# Fitting a nanobody to a bacterial DUF1844 protein

How should a binder meet a surface where acidic side chains lie among tryptophans and leucines? Carboxylates need water or polar partners, while their greasy neighbours favor burial. That was the problem posed by a largely helical site on our target, a bacterial DUF1844 domain-containing protein.

The target: MEEQQPQSEQATQEEQAQKQPVDVVTFVLWLIDELQAQAWIKMGLWKDPISGELHTDLPQAKIAIDGVAALAEVLKPHITDSQRRDLERLLTDLRLNFVQRSAGG

The starting nanobody: EVQLVESGGGLVQPGGSLRLSCAASGFSFEYYRMSWVRQAPGKGLEWIGRIIILDLASYNPSLKSLVTISRDNSKNTLYLQMNSLRAEDTATYYCARSKSIFYPYDYWGQGTTVTVSS

Computed backbone of the complex, before any changes:
């Protein structure tokens, strides 16, 4: 279902229209998207959505980055070459920022 | 500073097509979740769809056959292609940024108005 509509007003309409199972590859990509957002947040690079402020928790950022890496590895045989390159670029960016935040931050 | 500026709205005939743009600045556009939301006159907000990493798009099932969301990360621009427009598609269309499906949008554009009328 494309009912990952985070805004509350969409939920009622999704209940009326959802009839197809979610593809697992697509679902895992959504999990990766959630984890990469948490990585940016926990590195203090994106504002925390609850507090509205920047906070840093590098141990939690590392957990999120490792989660992205593990799920990306699972997806590799199921996605296109272009998608694999995009995930590798994401991981590279996350890891470089993690190192920078760990050293200077 | 984060800015989202929609454009491309206007008057269109029923059955027509229109592409809206949302120019984004002030953040790492490629990694943020971006959404399109609309509000018809006198109605509440209606989610159209969103795009996440790897340009994977998800849609409101009731609109899925009529719309396509894409983006050009080199231009920091989000797009909404609309086809087979009907009078009920008359609305103000907003782009919005979010970080998670669990939290509300943190930034909104000013909106662009689409009027579908013969």

Every structure and every effect on binding was computed, not measured. Numbering is sequential along each chain, with no antibody scheme.

Initially, binder Tyr31 lay against target Trp40, Trp46 and Leu90, while aliphatic CDR2 side chains covered the helices. Binder Arg33 formed salt bridges with target Asp33 and Glu34, and binder Ser100 hydrogen-bonded to that same glutamate.

## Ile101Tyr

With Ile101Tyr in CDR3, the design ranked level with the start and was set aside. Both residues hydrogen-bonded to target Glu34 through the backbone, which may explain the tolerance for a ring.

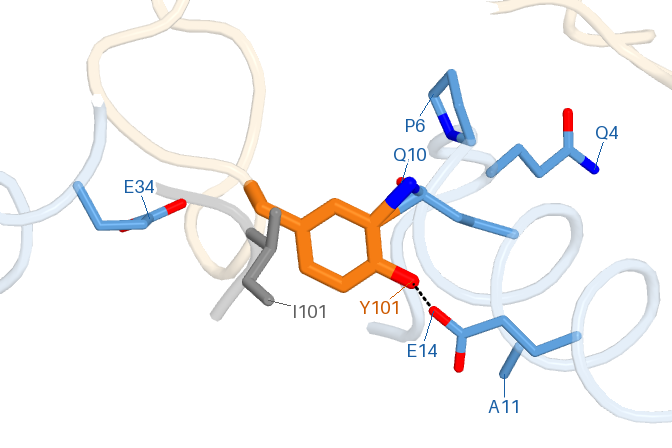
Ile101Tyr near target Glu14 and Glu34, with the old side chain gray, the new one orange and target residues blue. In every panel, a dashed line is a polar contact in that particular model; only those that persist from model to model count as bonds in the text.

## Phe102Arg

Phe102Arg, next door, scored above the start and was carried forward. Phenylalanine had only grazed target Glu34, and arginine grazed both Glu34 and Gln38. Positive charge plausibly suited this acidic neighbourhood, although the nanobody also moved, gaining framework contacts with target Gln10, Gln13 and Glu14.

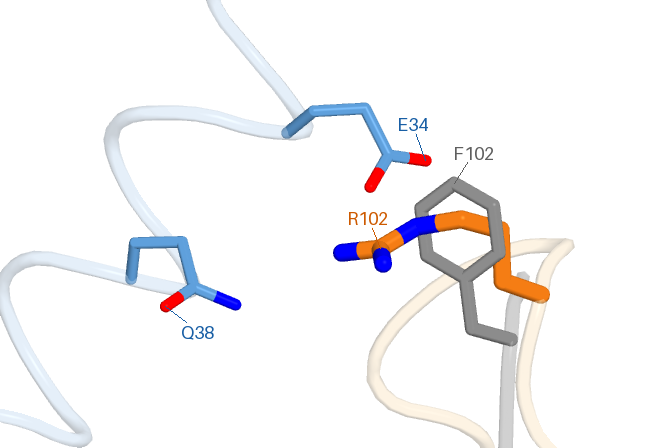
Phe102Arg beside target Glu34 and Gln38.

## Tyr32Lys/Ser100Lys

Tyr32Lys/Ser100Lys, spanning CDR1 and CDR3, gave a poorer predicted binder than the best design so far. Binder Lys32 still leaned on target Trp46 but lacked tyrosine's hydrogen bond, and binder Lys100 lost serine's bond to target Glu34. Either loss could have mattered.

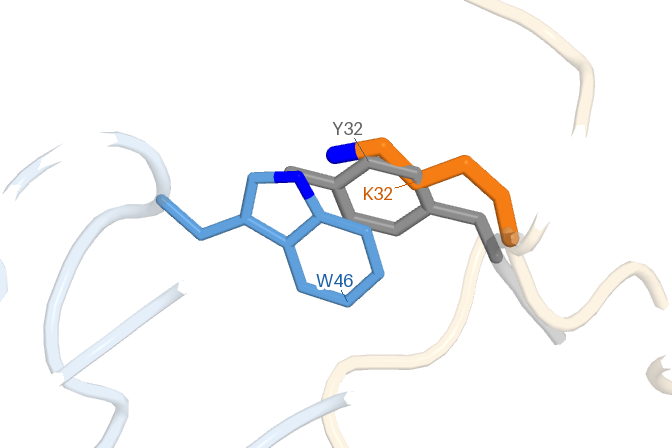
Tyr32Lys beside target Trp46.

## Ser58Thr

Predicted binding was essentially unchanged by Ser58Thr in CDR2, so serine stayed. Either residue merely brushed target Trp30, and the extra methyl group apparently found little to cover.

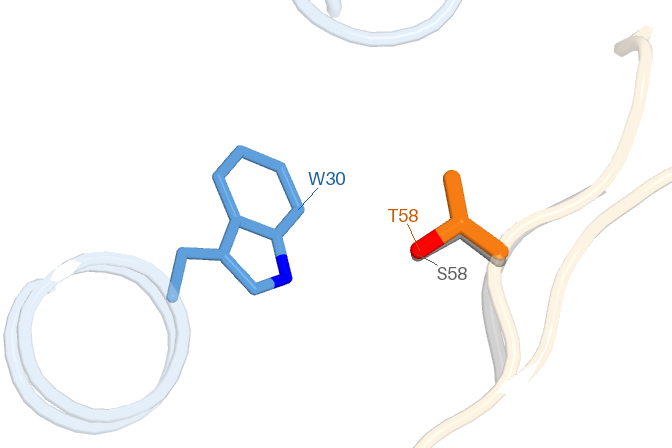
Ser58Thr near target Trp30.

## Arg33Thr/Ile101Glu

Arg33Thr/Ile101Glu ranked higher and became the best design so far. In CDR1, threonine gave up the salt bridges to target Asp33 and Glu34. In CDR3, glutamate lost isoleucine's contacts with target Glu14 and Gln18 and its backbone bond to Glu34.

The nanobody resettled with its Arg102 against target Glu34. That may have compensated, but the contacts did not readily explain the gain, and neither substitution could be credited alone.

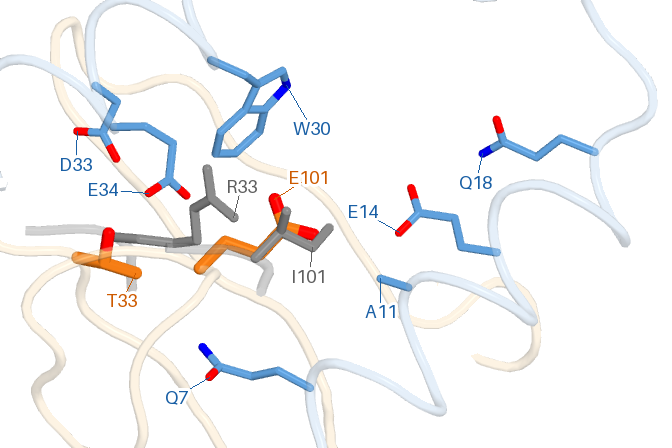
Arg33Thr/Ile101Glu with target Glu14, Trp30, Asp33 and Glu34.

## Pro104Thr/Tyr105Asp

The CDR3 pair Pro104Thr/Tyr105Asp scored about the same as the best design so far and was dropped. Position 104 made no lasting target contact either way. Aspartate lost tyrosine's contacts with target Gln4, Pro6 and Gln7, perhaps offset by new CDR2 contacts with target Trp30.

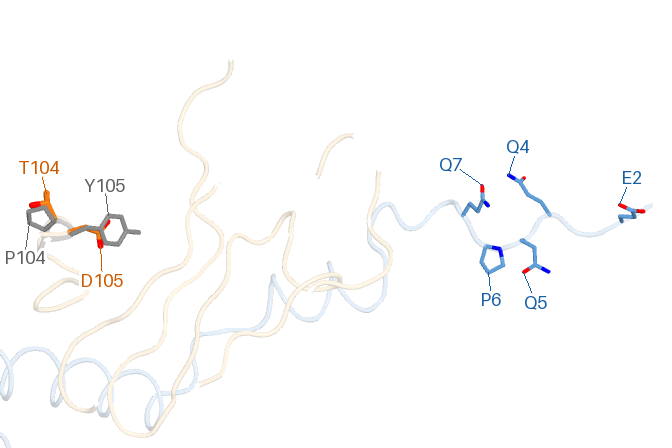
Pro104Thr/Tyr105Asp with target Gln4, Pro6 and Gln7.

## Asp106Met

Asp106Met, also in CDR3, made predicted binding far weaker. Neither residue held a steady target contact, so direct interactions offered no explanation. The nanobody shifted and its Arg102 eased away from target Glu34, suggesting that aspartate may have supported the loop's shape.

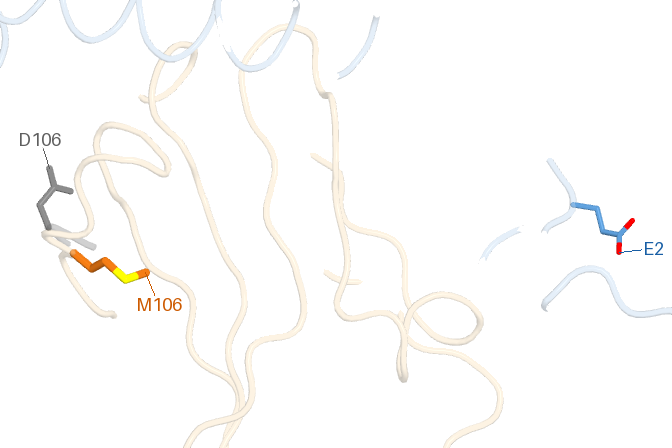
Asp106Met with target Glu2.

## Ser100Arg

Ser100Arg in CDR3 scored far below the best design so far. Serine's hydrogen bond to target Glu34 became a salt bridge, but binder Arg102 lost its packing there, and hydrogen bonds to target Trp46 and Gln38 disappeared. The long side chain probably disturbed its neighbours.

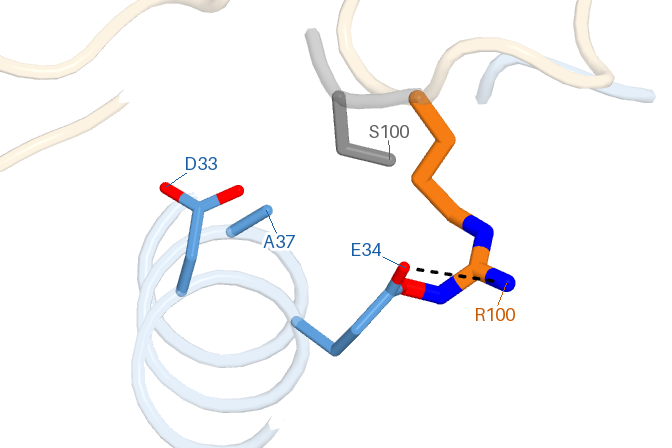
Ser100Arg beside target Asp33, Glu34 and Ala37.

## Thr33Arg/Tyr105Phe

The design carrying Thr33Arg/Tyr105Phe ranked lower. Arginine restored CDR1's salt bridges to target Asp33 and Glu34, while binder Arg102 lost its place against that glutamate. In CDR3, phenylalanine lost tyrosine's contacts near the target's N-terminus. The arginines may have competed, though the two substitutions' effects could not be separated.

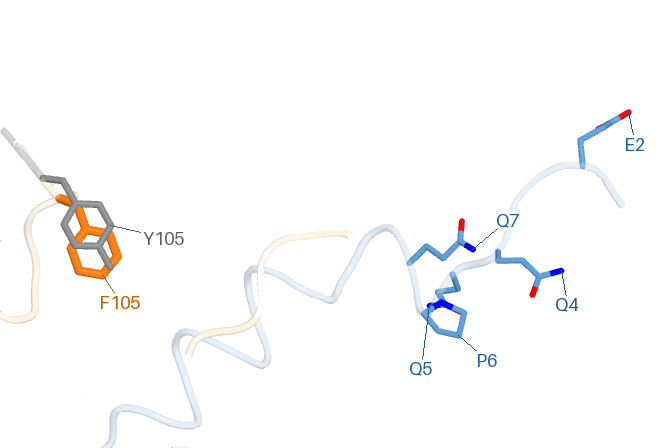
Tyr105Phe with target Gln4, Pro6 and Gln7.

## Lys99Trp

Lys99Trp in CDR3 produced a poorer predicted binder. Tryptophan kept lysine's contacts with target Ile41 and Trp46 and traded target Lys47 for Pro49. Its bulky ring may have fitted awkwardly against this target loop.

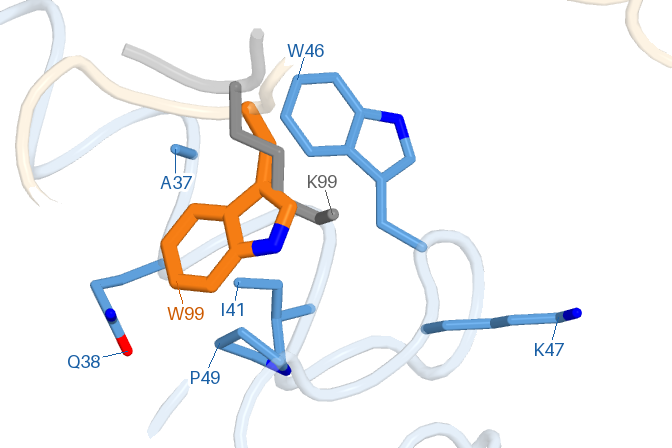
Lys99Trp among target Ile41, Trp46, Lys47 and Pro49.

## Ile52Ser

Predicted binding was far weaker with Ile52Ser in CDR2. Isoleucine had rested against target Asp33, which serine hardly reached, and binder Ile53 and Leu54 lost contact with target Ile32 and Gln83, respectively. Removing one hydrophobic side chain seemed to loosen the surrounding patch.

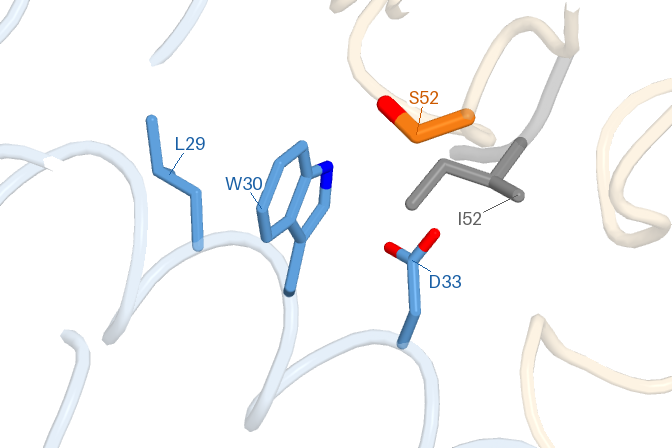
Ile52Ser near target Leu29, Trp30 and Asp33.

## Tyr105Arg

Tyr105Arg in CDR3 left the ranking about where it was and was not kept. A salt bridge to target Glu14 replaced contacts with target Gln4, Pro6 and Gln7. Either the exchange was even or neither interaction contributed much.

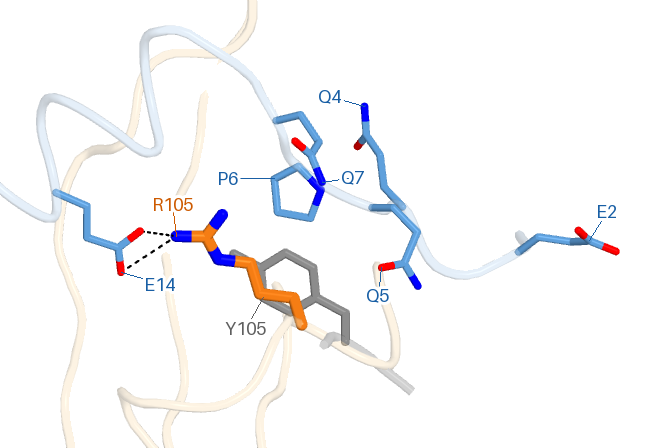
Tyr105Arg with target Gln4, Pro6, Gln7 and Glu14.

## Ser100Lys

On its own, Ser100Lys ranked far lower than the best design so far. Lysine paired with target Asp33 and reached Ala37, but serine's bond to target Glu34 vanished, as did binder Lys99's contacts with target Ile41 and Trp46. Again, a long cation appeared to displace CDR3.

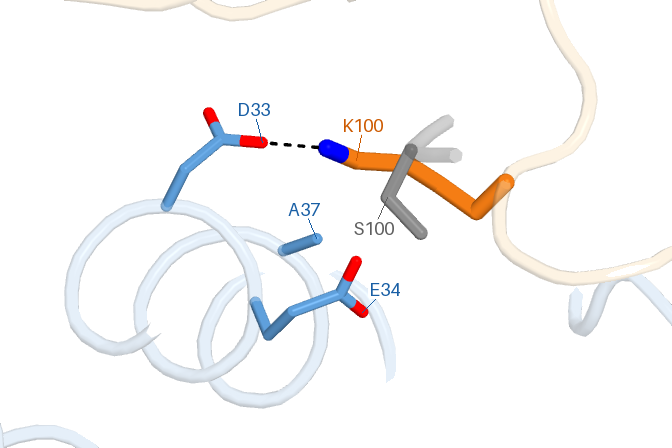
Ser100Lys beside target Asp33, Glu34 and Ala37.

## Ser35Arg

Ser35Arg, at the end of CDR1, weakened predicted binding. Neither side chain engaged the target consistently, leaving the result unexplained by contacts. Crowding within the nanobody was one possibility.

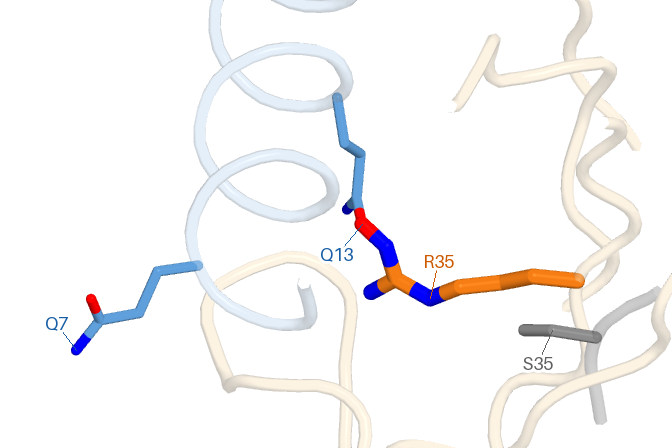
Ser35Arg with target Gln7 and Gln13.

## Lys99Pro

Lys99Pro in CDR3 gave a better predicted binder and was carried forward. Proline sat against target Trp46 and Pro49, relinquishing Ile41 and Lys47. As the nanobody moved, its Leu56 reached target Trp30 and its Tyr32 lost the hydrogen bond to target Trp46. Proline's compact ring and restricted backbone may have favored a suitable loop shape.

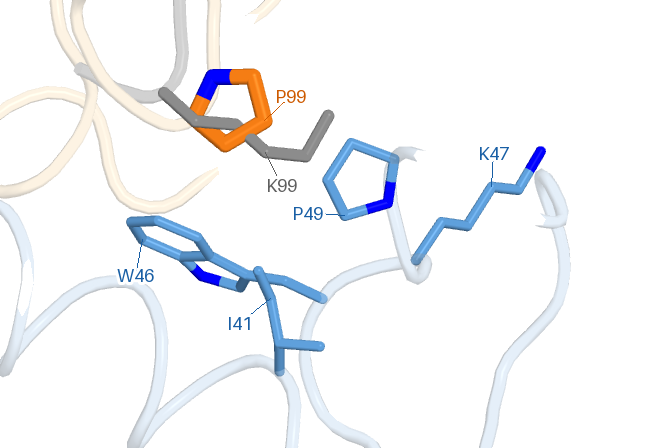
Lys99Pro among target Ile41, Trp46, Lys47 and Pro49.

## Ile52Tyr

Ile52Tyr in CDR2 scored below the best design so far. Tyrosine met target Trp30 and Asp33, as isoleucine now did, but binder Glu30 lost its salt bridge to target Arg89 and approached the like-charged target Asp93. Accommodating the ring may have cost a charge pair elsewhere.

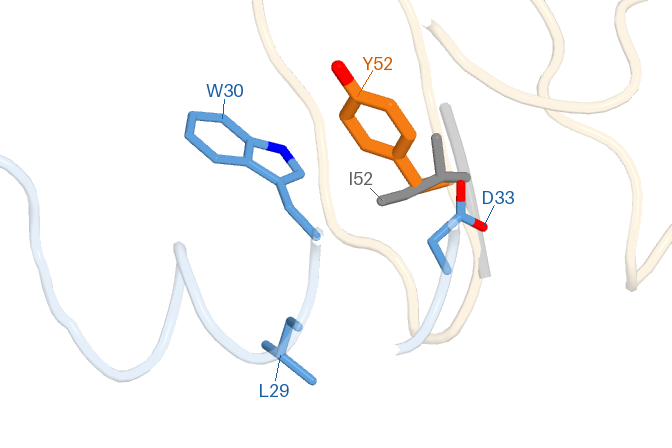
Ile52Tyr near target Leu29, Trp30 and Asp33.

## Pro99Leu

With Pro99Leu in CDR3, the design ranked lower. Leucine retained contact with target Trp46 and Pro49 and added Ile41, while binder Leu56 slipped off target Trp30. Backbone shape therefore seemed more important here than extra hydrophobic contact.

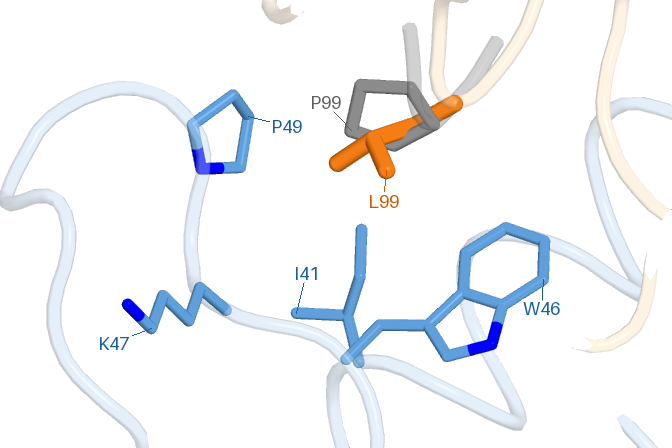
Pro99Leu among target Ile41, Trp46 and Pro49.

## Ser100Arg alongside Pro99

Ser100Arg, now next to binder Pro99, made predicted binding far weaker. Arginine again replaced serine's hydrogen bond with a salt bridge to target Glu34. Binder Arg102 lost its packing there and binder Tyr103 its bond to target Gln38, consistent with too little room for a long side chain.

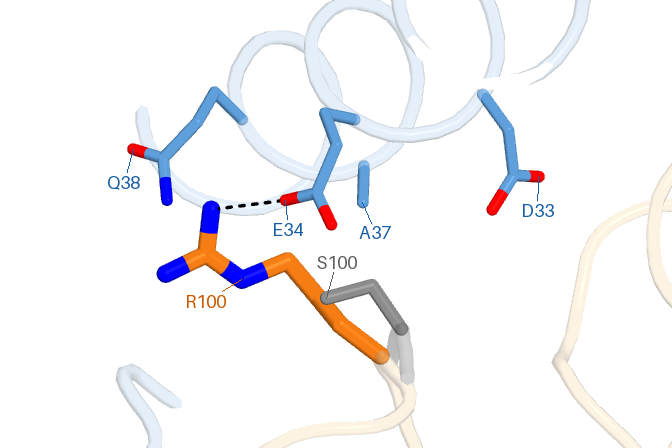
Ser100Arg beside target Asp33, Glu34, Ala37 and Gln38.

## Arg33Thr/Lys99Pro/Ile101Glu/Phe102Arg

The best design overall carried Arg33Thr/Lys99Pro/Ile101Glu/Phe102Arg. It scored far above the start, and its interface was predicted with confidence.

Its sequence: EVQLVESGGGLVQPGGSLRLSCAASGFSFEYYTMSWVRQAPGKGLEWIGRIIILDLASYNPSLKSLVTISRDNSKNTLYLQMNSLRAEDTATYYCARSPSERYPYDYWGQGTTVTVSS

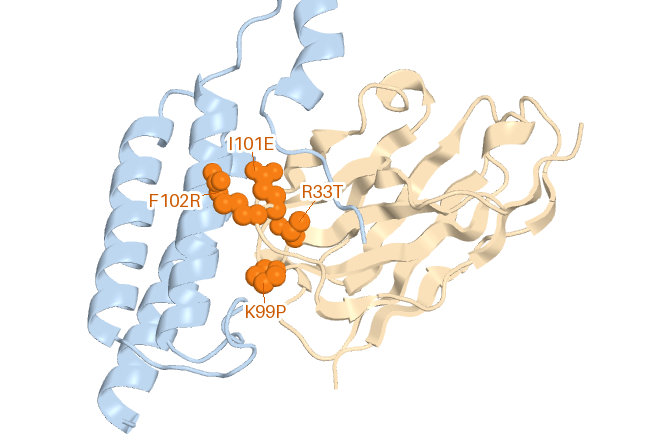
The final complex, with the target pale blue, the binder pale orange and the side chains of Arg33Thr/Lys99Pro/Ile101Glu/Phe102Arg as orange spheres.

So what did this target want? The predictions favored hydrophobic cover from CDR2, with binder Ile52, preferred to serine or tyrosine, against target Trp30 and Asp33, and binder Ile53, Leu54 and Leu56 extending the patch. In CDR1, aromatic Tyr31 met target Trp40 and Trp46, and binder Glu30 paired with target Arg89, though neither position was varied.

In CDR3, they favored compact Pro99 against target Trp46 and Pro49, over lysine, leucine or tryptophan. Target Glu34 was best served by a small hydrogen-bond donor, binder Ser100, and a salt bridge from binder Arg102. Binder Thr33 and Glu101 were favored as a pair.

The predictions argued against long cations at binder position 100, arginine at 35 and methionine in place of Asp106. On this acidic site, they gave no automatic reward for an extra salt bridge, and favored placing charge where the surrounding loops could keep their fit.